# Fitting a helical minibinder to a Pseudoalteromonas UrcA family protein

The site on this UrcA family protein from Pseudoalteromonas poses a problem of mixed chemistry. Its helices present aliphatic and aromatic side chains that favor burial, interspersed with charged and polar groups that need either water or a partner. A binder, here a helical protein of 81 residues, has to cover the former without stranding the latter. All structures and binding effects described here were predicted by computation, and none was measured.

Target sequence: MKKMIILIASVISIGYYLNAKASQSSFKKETEVKTFSDIYYKIETSSVSIDEIIIGATEFALTMCADRSYQEALGNTVQSCNHHFKMTKDRCASYLIKNSQRFYKDKTKVTLLTERFINCVS

Starting binder sequence: SKAERKQARKLVKALVRIHREKMEVLKNGGSANDFVPYVIMLERILKQLMKLLEALEDSGDEEDAAFADAAIEYVKANRPE

Modelled complex:
């Protein structure tokens, strides 16, 4: 019980860190979303579409699949991760589009949507 | 079980590595926006690790419980913040 509280506190600290660093803005990337992080930079000056969120979440999902030691720790292989993604990506993307707004400005909601997509393709 | 302990070792190693990579982004002046991938990966590892450590503590096997205790201490020692 006590030991699990320490691990949970680590997770809470990570969430706090994200909120505390929100004011550390950058205007390095403004317009085109290619990577997952691009979404968060674009939100600082405008909004992101659900299509852009899916583009960045797709890049992130494939990056996670390519991380062999991460996948092995989770009980997967690079190949099994890539295969499951390929088999599910279109359905998961359609589900997100049908159940979301067209545009978002809230980093927390974007993170929630990304996690929903990752859980769907996983 | 021995399989559960082996899986937990892999999870701890991945947790420490990804935390280090996140800290490298901080060291190099990275934005909070650059950390989000690492945070999501850490959350997914922690969720599975907590579930596995709880199962090891509840197994009734002293070796499993000792392993769970050691794993928690190792994570604490390798987590600067």
């Amino acid at each position: 019980m006590k030991k699990m509280i320490i691990l949970i506190a680590s997770v809470i600290s990570i969430g706090y860190y994200l909120n505390a660093k929100a004011s550390q803005s950058s205007f390095k990337k403004e317009t085109e979303v290619k990577t997952f992080s691009d979404i968060y930079y674009k939100i600082e000056t405008s909004s992101v579409s659900i299509d852009e969120i899916i583009i960045g979440a797709t890049e992130f999902a494939l990056t996670m699949c390519a991380d062999r030691s991460y996948q092995e720790a989770l009980g997967n292989t690079v190949q099994s991760c890539n295969h499951h993604f390929k088999m599910t990506k279109d359905r998961c993307a359609s589900y997100l589009i049908k159940n979301s707004q067209r545009f978002y400005k809230d980093k927390t909601k974007v993170t929630l949507l990304t996690e929903r997509f990752i859980n769907c393709v996983s | 079980s021995k399989a559960e302990r082996k899986q937990a070792r892999k999870l701890v190693k991945a947790l420490v590595r990804i935390h280090r990579e996140k800290m490298e982004v901080l060291k190099n002046g990275g934005s909070a926006n650059d950390f989000v991938p690492y945070v999501i990966m850490l959350e997914r590892i922690l969720k599975q690790l907590m579930k596995l450590l709880e199962a090891l503590e509840d197994s009734g096997d002293e070796e499993d419980a000792a392993f769970a205790d050691a794993a928690i201490e190792y994570v604490k020692a390798n987590r600067p913040e």

Each mutant was made from the current lead, initially the starting binder, and ranked against it. Mutations always refer to the binder.

## Helices 1 and 2 against the target's tyrosines

Leu11Phe/Ile18Arg ranked far lower than the starting binder. In helix 1, Leu11 had rested against target Ala73 and Ile18 against target Tyr70. The mutant could not be placed reliably, so its contacts are unknown. A bulky ring at position 11 or a charge at position 18 could each have disrupted that packing.

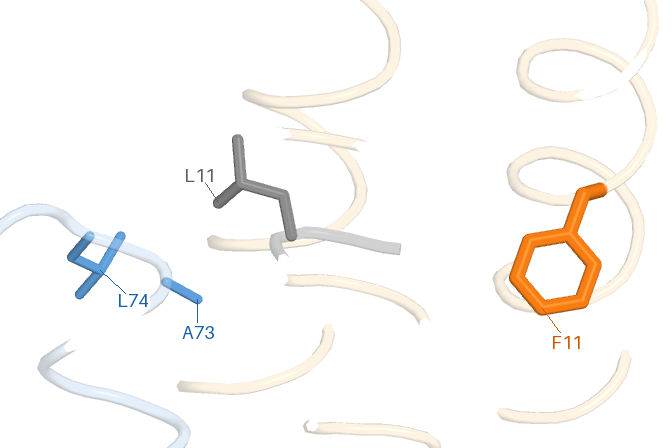
Leu11Phe near target Ala73 and Leu74, with the mutant laid onto the earlier pose, the old side chain in gray, the new one in orange and target residues in blue. Only one of the repeated predictions is pictured each time, with dashes for its possible hydrogen bonds; the text counts only contacts that most of the models share.

Asp34Asn/Leu46Asp left predicted binding about the same and was not kept. In helix 2, Asp34 had packed against target Tyr41 and hydrogen-bonded to it, whereas asparagine only grazed it. Aspartate at position 46 gave up leucine's contact with target Val11. These losses do not explain why the ranking held.

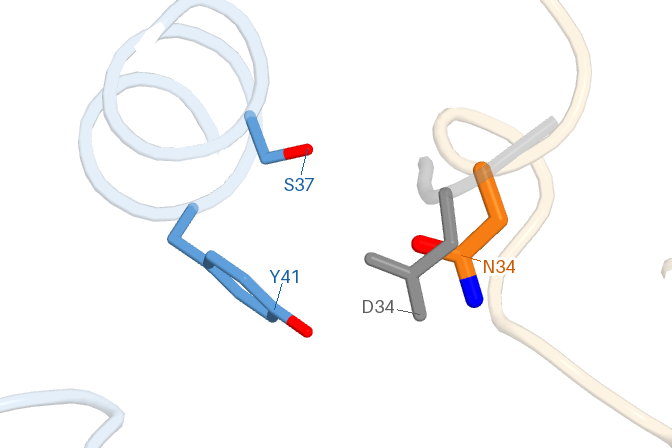
Asp34Asn beside target Ser37 and Tyr41.

Arg44His ranked lower. From helix 2, arginine had lain against target Ile118 and hydrogen-bonded to target Asn119 and Ser122. Histidine kept the packing but bonded to target Tyr70 instead, and that tyrosine lost its bond to the backbone of binder Met41. A short, rigid ring may suit this space less well than a long, flexible chain.

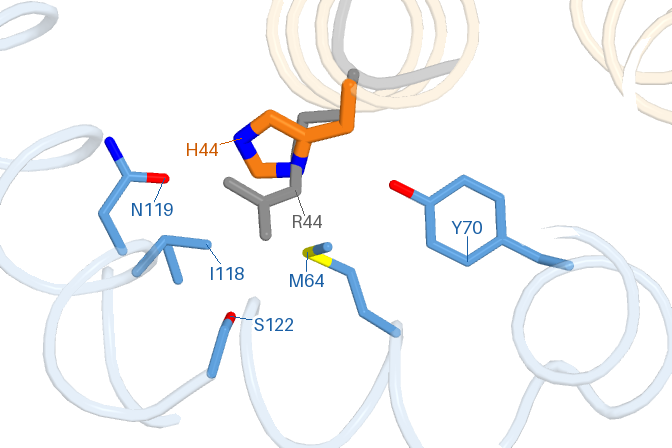
Arg44His among target Met64, Tyr70, Ile118, Asn119 and Ser122.

With Lys10Leu/Ile18Gln, predicted binding was much weaker. Leu10 lost lysine's contact with target Ala73, while Gln18 lay against target Ser69 and Tyr70. The binder shifted and made new contacts, but its Gln7 lost hydrogen bonds to the target backbone and its Arg17 lost a salt bridge to target Asp67. Putting a polar amide where isoleucine had covered a ring is a plausible cause, though it was not isolated.

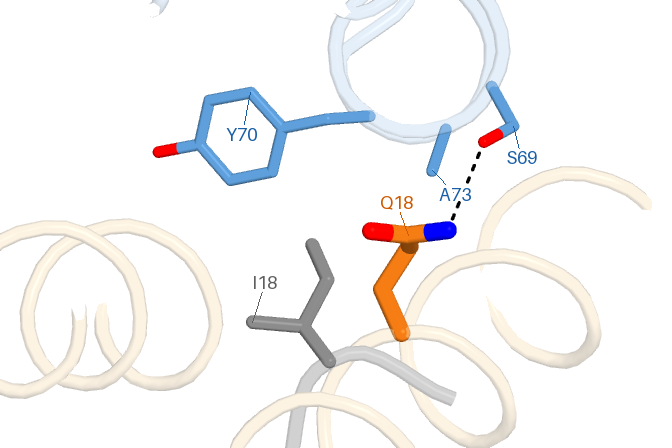
Ile18Gln near target Ser69, Tyr70 and Ala73, with the old binder laid onto the new pose.

## Facing the target's N-terminal region

Leu42Thr/Asp69Asn made no appreciable difference to the ranking. Neither residue at position 42 in helix 2 held a steady target contact, and neutralizing Asp69 in helix 3 removed a salt bridge to target Lys3. In the shifted pose, binder Val12 met target Met4, Leu7 and Ile8, perhaps offsetting the losses.

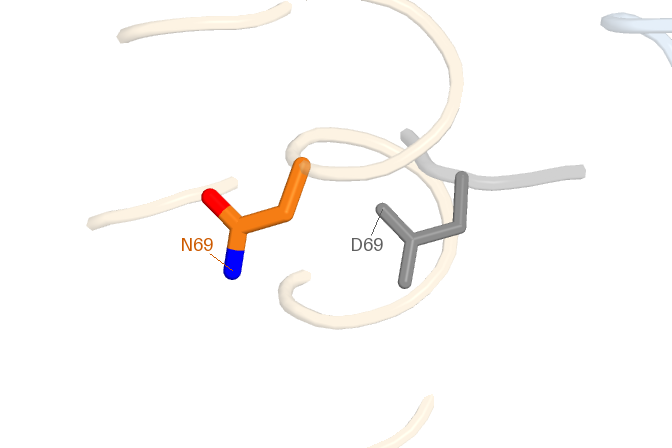
Asp69Asn, with the old binder laid onto the new pose and no target residue close enough to draw.

Ile18Leu/Ala32Leu also ranked about level, so the starting binder remained the current lead. Leu18 preserved the packing on target Tyr70, as one might expect from a swap between similar hydrocarbons. Leu32, at the start of helix 2, reached target Ala22 without evident benefit.

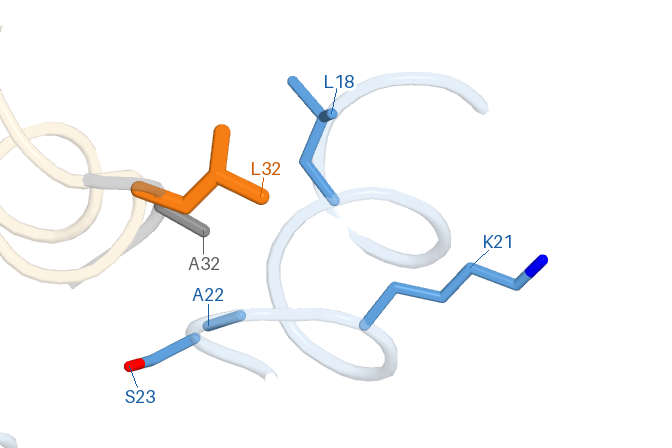
Ala32Leu near target Leu18, Lys21, Ala22 and Ser23.

## The aromatic surface and the target helix around Ala73

Ile45Leu/Glu81Asn ranked higher and became the current lead. In helix 2, Ile45 had contacted target Tyr70, and leucine extended that contact to target Leu74. Moving the branch point away from the backbone may have improved the fit. At the binder's C terminus, Asn81 settled against target Ile14, where glutamate had had no steady partner, so either mutation could have supplied the gain.

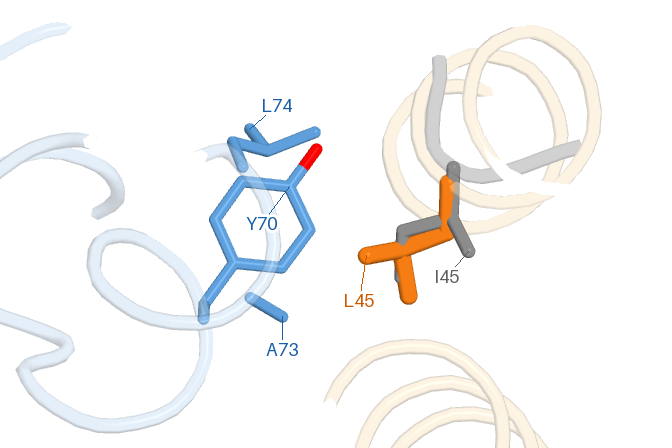
Ile45Leu beside target Tyr70, Ala73 and Leu74.

Ala32Ile/Ile40Tyr was expected to hurt binding. Ile32 gained contacts with target Asn19 and Ser23. Further along helix 2, Ile40 had sat against target Phe36, Phe60 and Glu115, and tyrosine no longer met Phe36. Its larger, flatter side chain may have fitted poorly among those rings, although a beta-branched residue at position 32 could also have been costly.

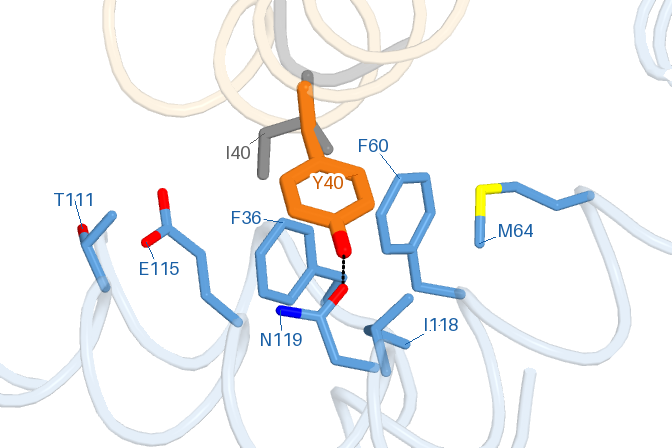
Ile40Tyr among target residues including Phe36, Phe60 and Glu115.

Predicted binding was far weaker for Gln7Trp/Asp34Trp. Gln7 in helix 1 had hydrogen-bonded to the backbone of target Glu72 and Ala73, and Asp34 to target Tyr41. No dependable pose emerged for the mutant. Large indole rings probably could not reproduce those compact polar contacts, but the blame cannot be divided between the sites.

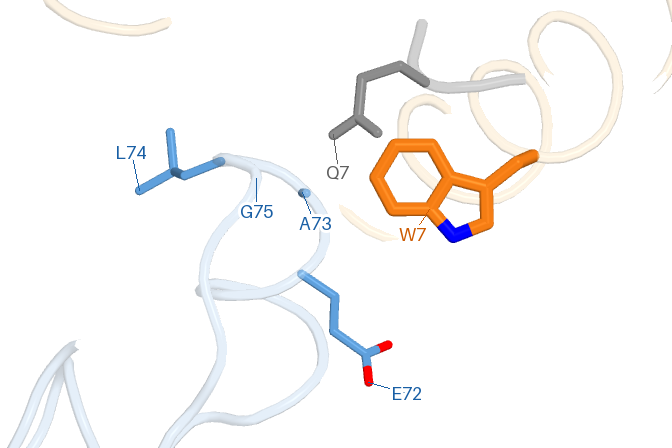
Gln7Trp near target Glu72, Ala73, Leu74 and Gly75, with the mutant laid onto the earlier pose.

Leu11Met/Leu45Tyr ranked far lower as well. Met11 still touched target Ala73, while Tyr45 kept target Tyr70 but lost target Leu74, and the binder moved. Crowding from the added ring is a reasonable guess, with the longer methionine a possible contributor.

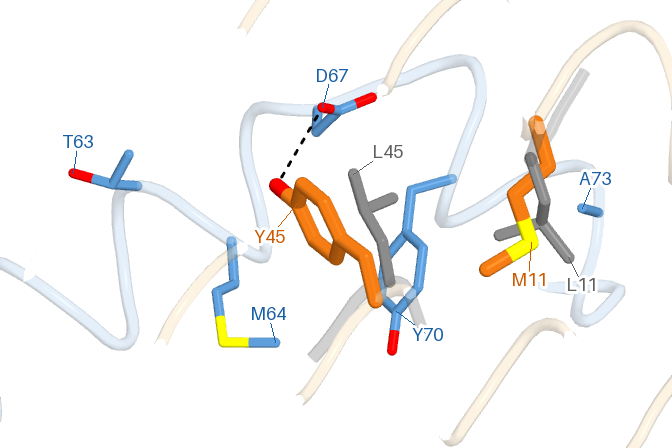
Leu45Tyr and Leu11Met near target Met64, Asp67, Tyr70 and Ala73, with the old binder laid onto the new pose.

Leu11Val/Phe35Val gave stronger predicted binding and was carried forward. Val11 still covered target Ala73, while position 35 in helix 2 gave up only a glancing contact with target Leu18. The smaller side chains may have let the binder settle better, though neither was tested alone. As the pose shifted, binder Leu45 lost target Leu74 and binder Met41 lost its backbone bond to target Tyr70, suggesting that neither interaction was essential.

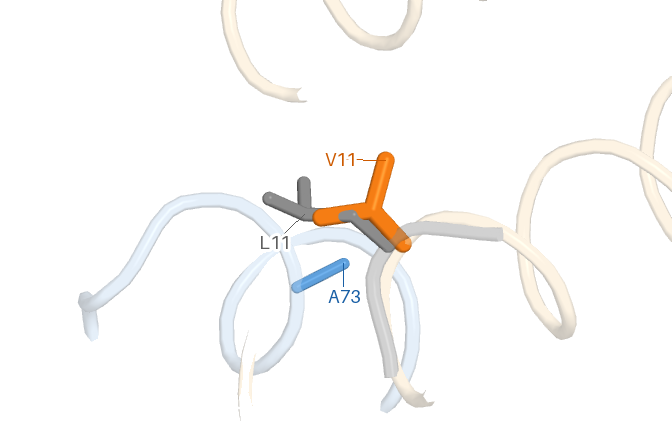
Leu11Val beside target Ala73, with the old binder laid onto the new pose.

Arg9Lys/Val36Ala ranked about even with this new lead and was set aside. Position 9 in helix 1 had no lasting target contact with either basic residue. In helix 2, Ala36 kept valine's contact with target Tyr40 but no longer reached target Phe36, a loss that the shifted pose apparently tolerated.

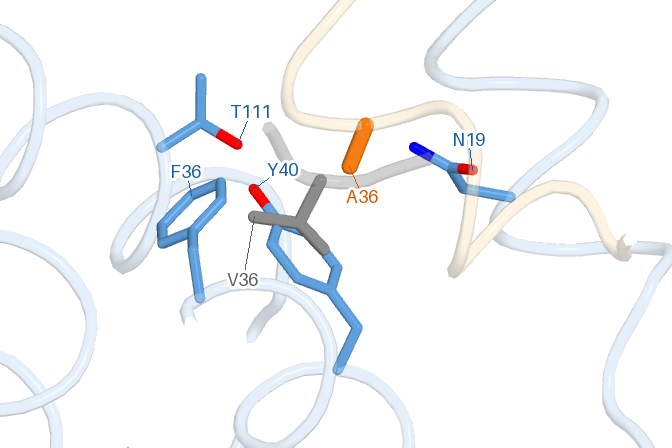
Val36Ala near target Asn19, Phe36, Tyr40 and Thr111.

Lys10Ile was expected neither to help nor to hurt, and was not retained. In the current lead, lysine only brushed target Glu72 and Ala73, whereas isoleucine packed against both in a shifted pose. Tolerance of a hydrocarbon here hints that Ile18Gln was the more damaging half of Lys10Leu/Ile18Gln, although the side chain and background differed.

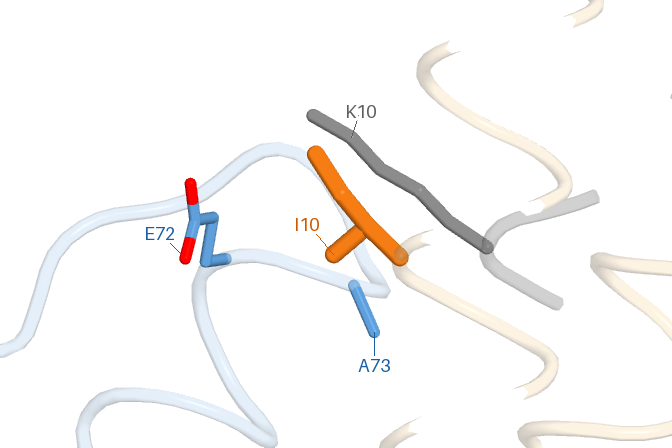
Lys10Ile beside target Glu72 and Ala73.

## The C-terminal loop and the length of helix 2

Arg79Val ranked higher and became the current lead. This loop arginine had hydrogen-bonded to target Ser10 in the starting binder but by now had no steady partner. Valine made only slight contact with target Val11, and the pose shifted. That contact explains little, but removing an unpaired charge near a hydrophobic stretch of the target may have helped.

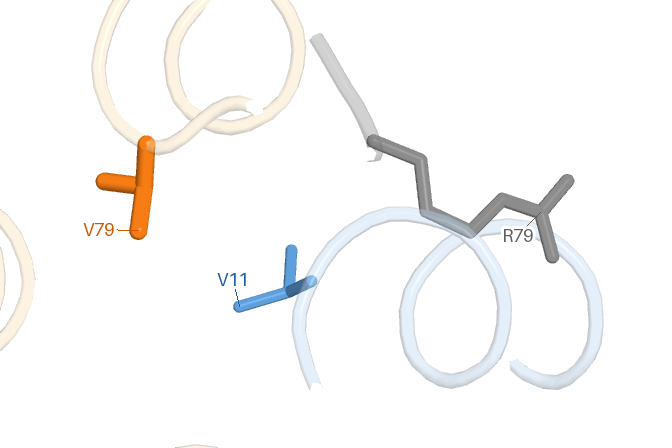
Arg79Val near target Val11, with the old binder laid onto the new pose.

Arg44Met left the ranking essentially unchanged, so arginine stayed. Methionine kept the packing on target Ile118 while giving up the hydrogen bonds to target Asn119 and Ser122. Histidine had lost the same bonds in an earlier background and ranked lower, which suggests that a flexible, extended chain mattered more here than a charged tip.

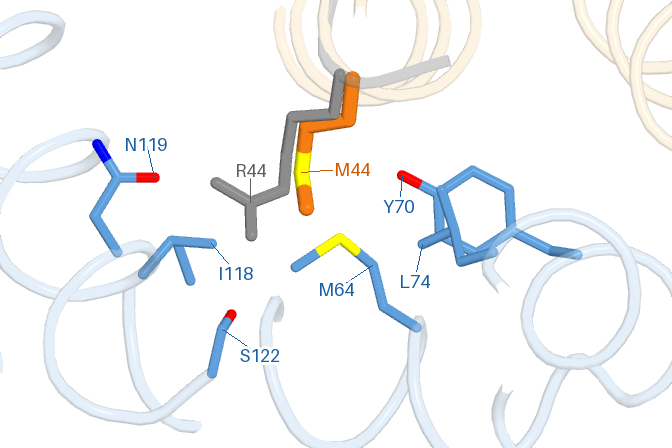
Arg44Met among target residues including Tyr70, Ile118, Asn119 and Ser122.

Predicted binding hardly changed with Leu46Ile/Pro80Gln, which was not kept. Leu46 had nestled against target Leu7, Val11 and Ile12, whereas isoleucine merely skimmed target Ile8. In the loop, Gln80 lost proline's faint contact with target Ser10. As with the earlier aspartate, position 46 seemed less demanding than its contacts implied.

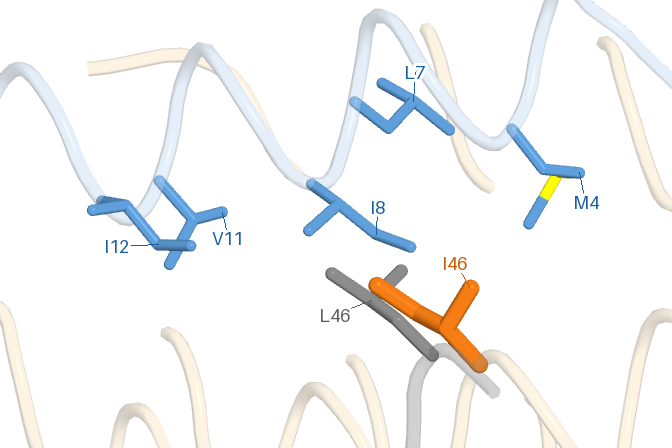
Leu46Ile near target Met4, Leu7, Ile8, Val11 and Ile12.

Asp34Gly was expected to hurt binding severely. The side chain that had engaged target Tyr41 was gone, and the binder took a different pose, with the glycine backbone bonding to target Ser37 and Tyr41. Since asparagine had been tolerated with little Tyr41 contact, the lost side-chain bond is an incomplete explanation. Glycine's flexibility may also have loosened the first turn of helix 2.

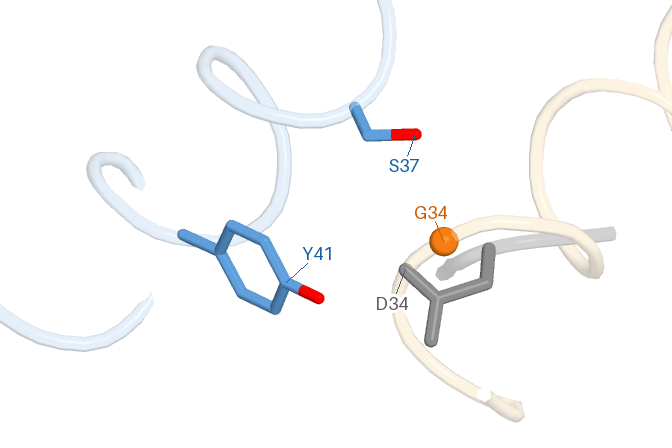
Asp34Gly beside target Ser37 and Tyr41.

## Around target Ile14 and Tyr17

Val39Ile/Ile72Asp ranked alongside the current lead without replacing it. In helix 2, Val39 had contacted target Ile14 and Tyr17, and isoleucine added target Ile12. In helix 3, Asp72 lost isoleucine's packing on target Lys3 and formed no salt bridge in return. Small gains and losses may have cancelled.

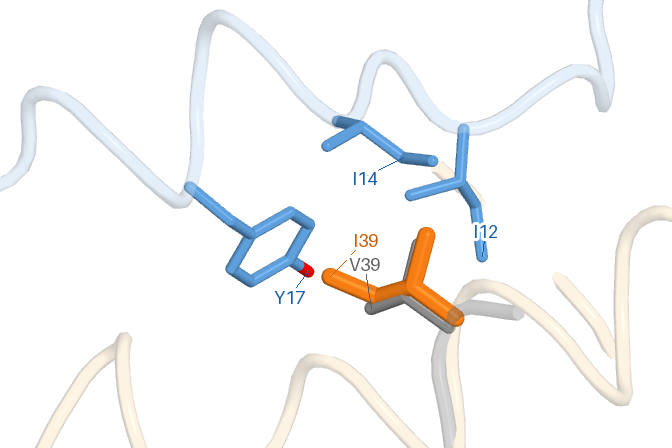
Val39Ile among target Ile12, Ile14 and Tyr17.

Val39Tyr brought no real change in predicted binding and was not adopted. The ring stayed against target Tyr17 and exchanged target Ile14 for Tyr16. This position apparently had room for a larger side chain but offered no reward for one.

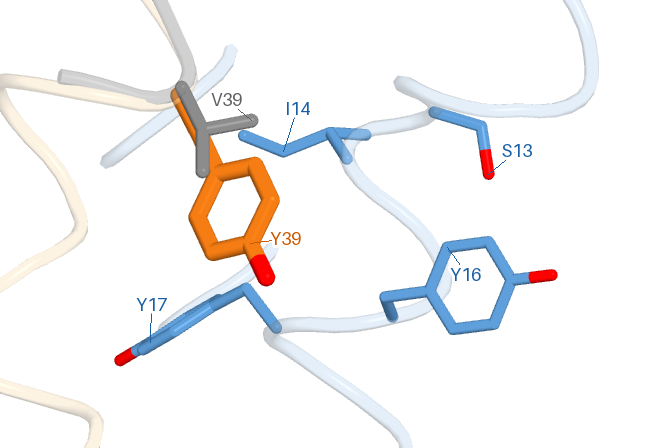
Val39Tyr near target Ser13, Ile14, Tyr16 and Tyr17.

## The interface as a whole

The best design overall was Leu11Val/Phe35Val/Ile45Leu/Arg79Val/Glu81Asn. It ranked far higher than the starting binder, and its interface was modelled with confidence.

Final binder sequence: SKAERKQARKVVKALVRIHREKMEVLKNGGSANDVVPYVIMLERLLKQLMKLLEALEDSGDEEDAAFADAAIEYVKANVPN

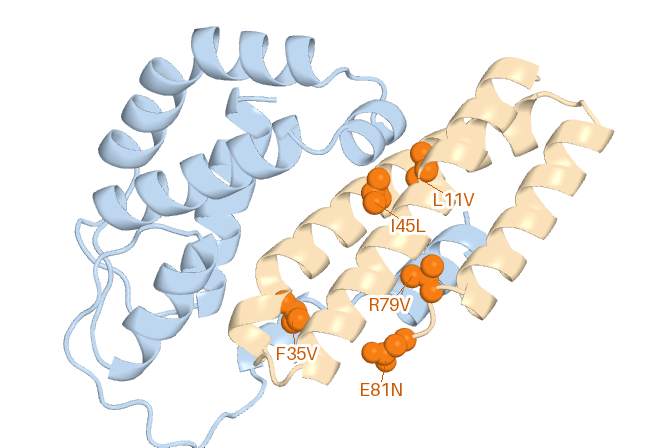
The final complex, with the target in pale blue, the binder in pale orange and side chains that differ from the start as orange spheres.

The predictions favor a binder that lays the largely aliphatic face of helix 2 across the target's aromatic rings. Binder Pro37, Ile40, Met41 and Leu45 together covered target Phe36, Phe60, Met64 and Tyr70. Polar contacts flanked this core: binder Gln7 bonded to the backbone of target Glu72 and Ala73, binder Arg17 paired with target Asp67, and binder Asn33 and Asp34 engaged the region around target Tyr41.

The preferred side chains appear to be a small aliphatic one at binder position 11, isoleucine or leucine at 18, aspartate or asparagine at 34, a long flexible chain at 44, leucine at 45 and valine in place of arginine at 79. Binder positions 39 and 46 were forgiving, and extra contacts alone did not reliably raise the ranking.

The clearest things to avoid are glycine at binder position 34 and histidine at 44, each tested alone. With less certainty, because the mutations came in pairs, the predictions also favor keeping polar or charged residues out of position 18 and large aromatic rings out of positions 7, 11, 34, 40 and 45.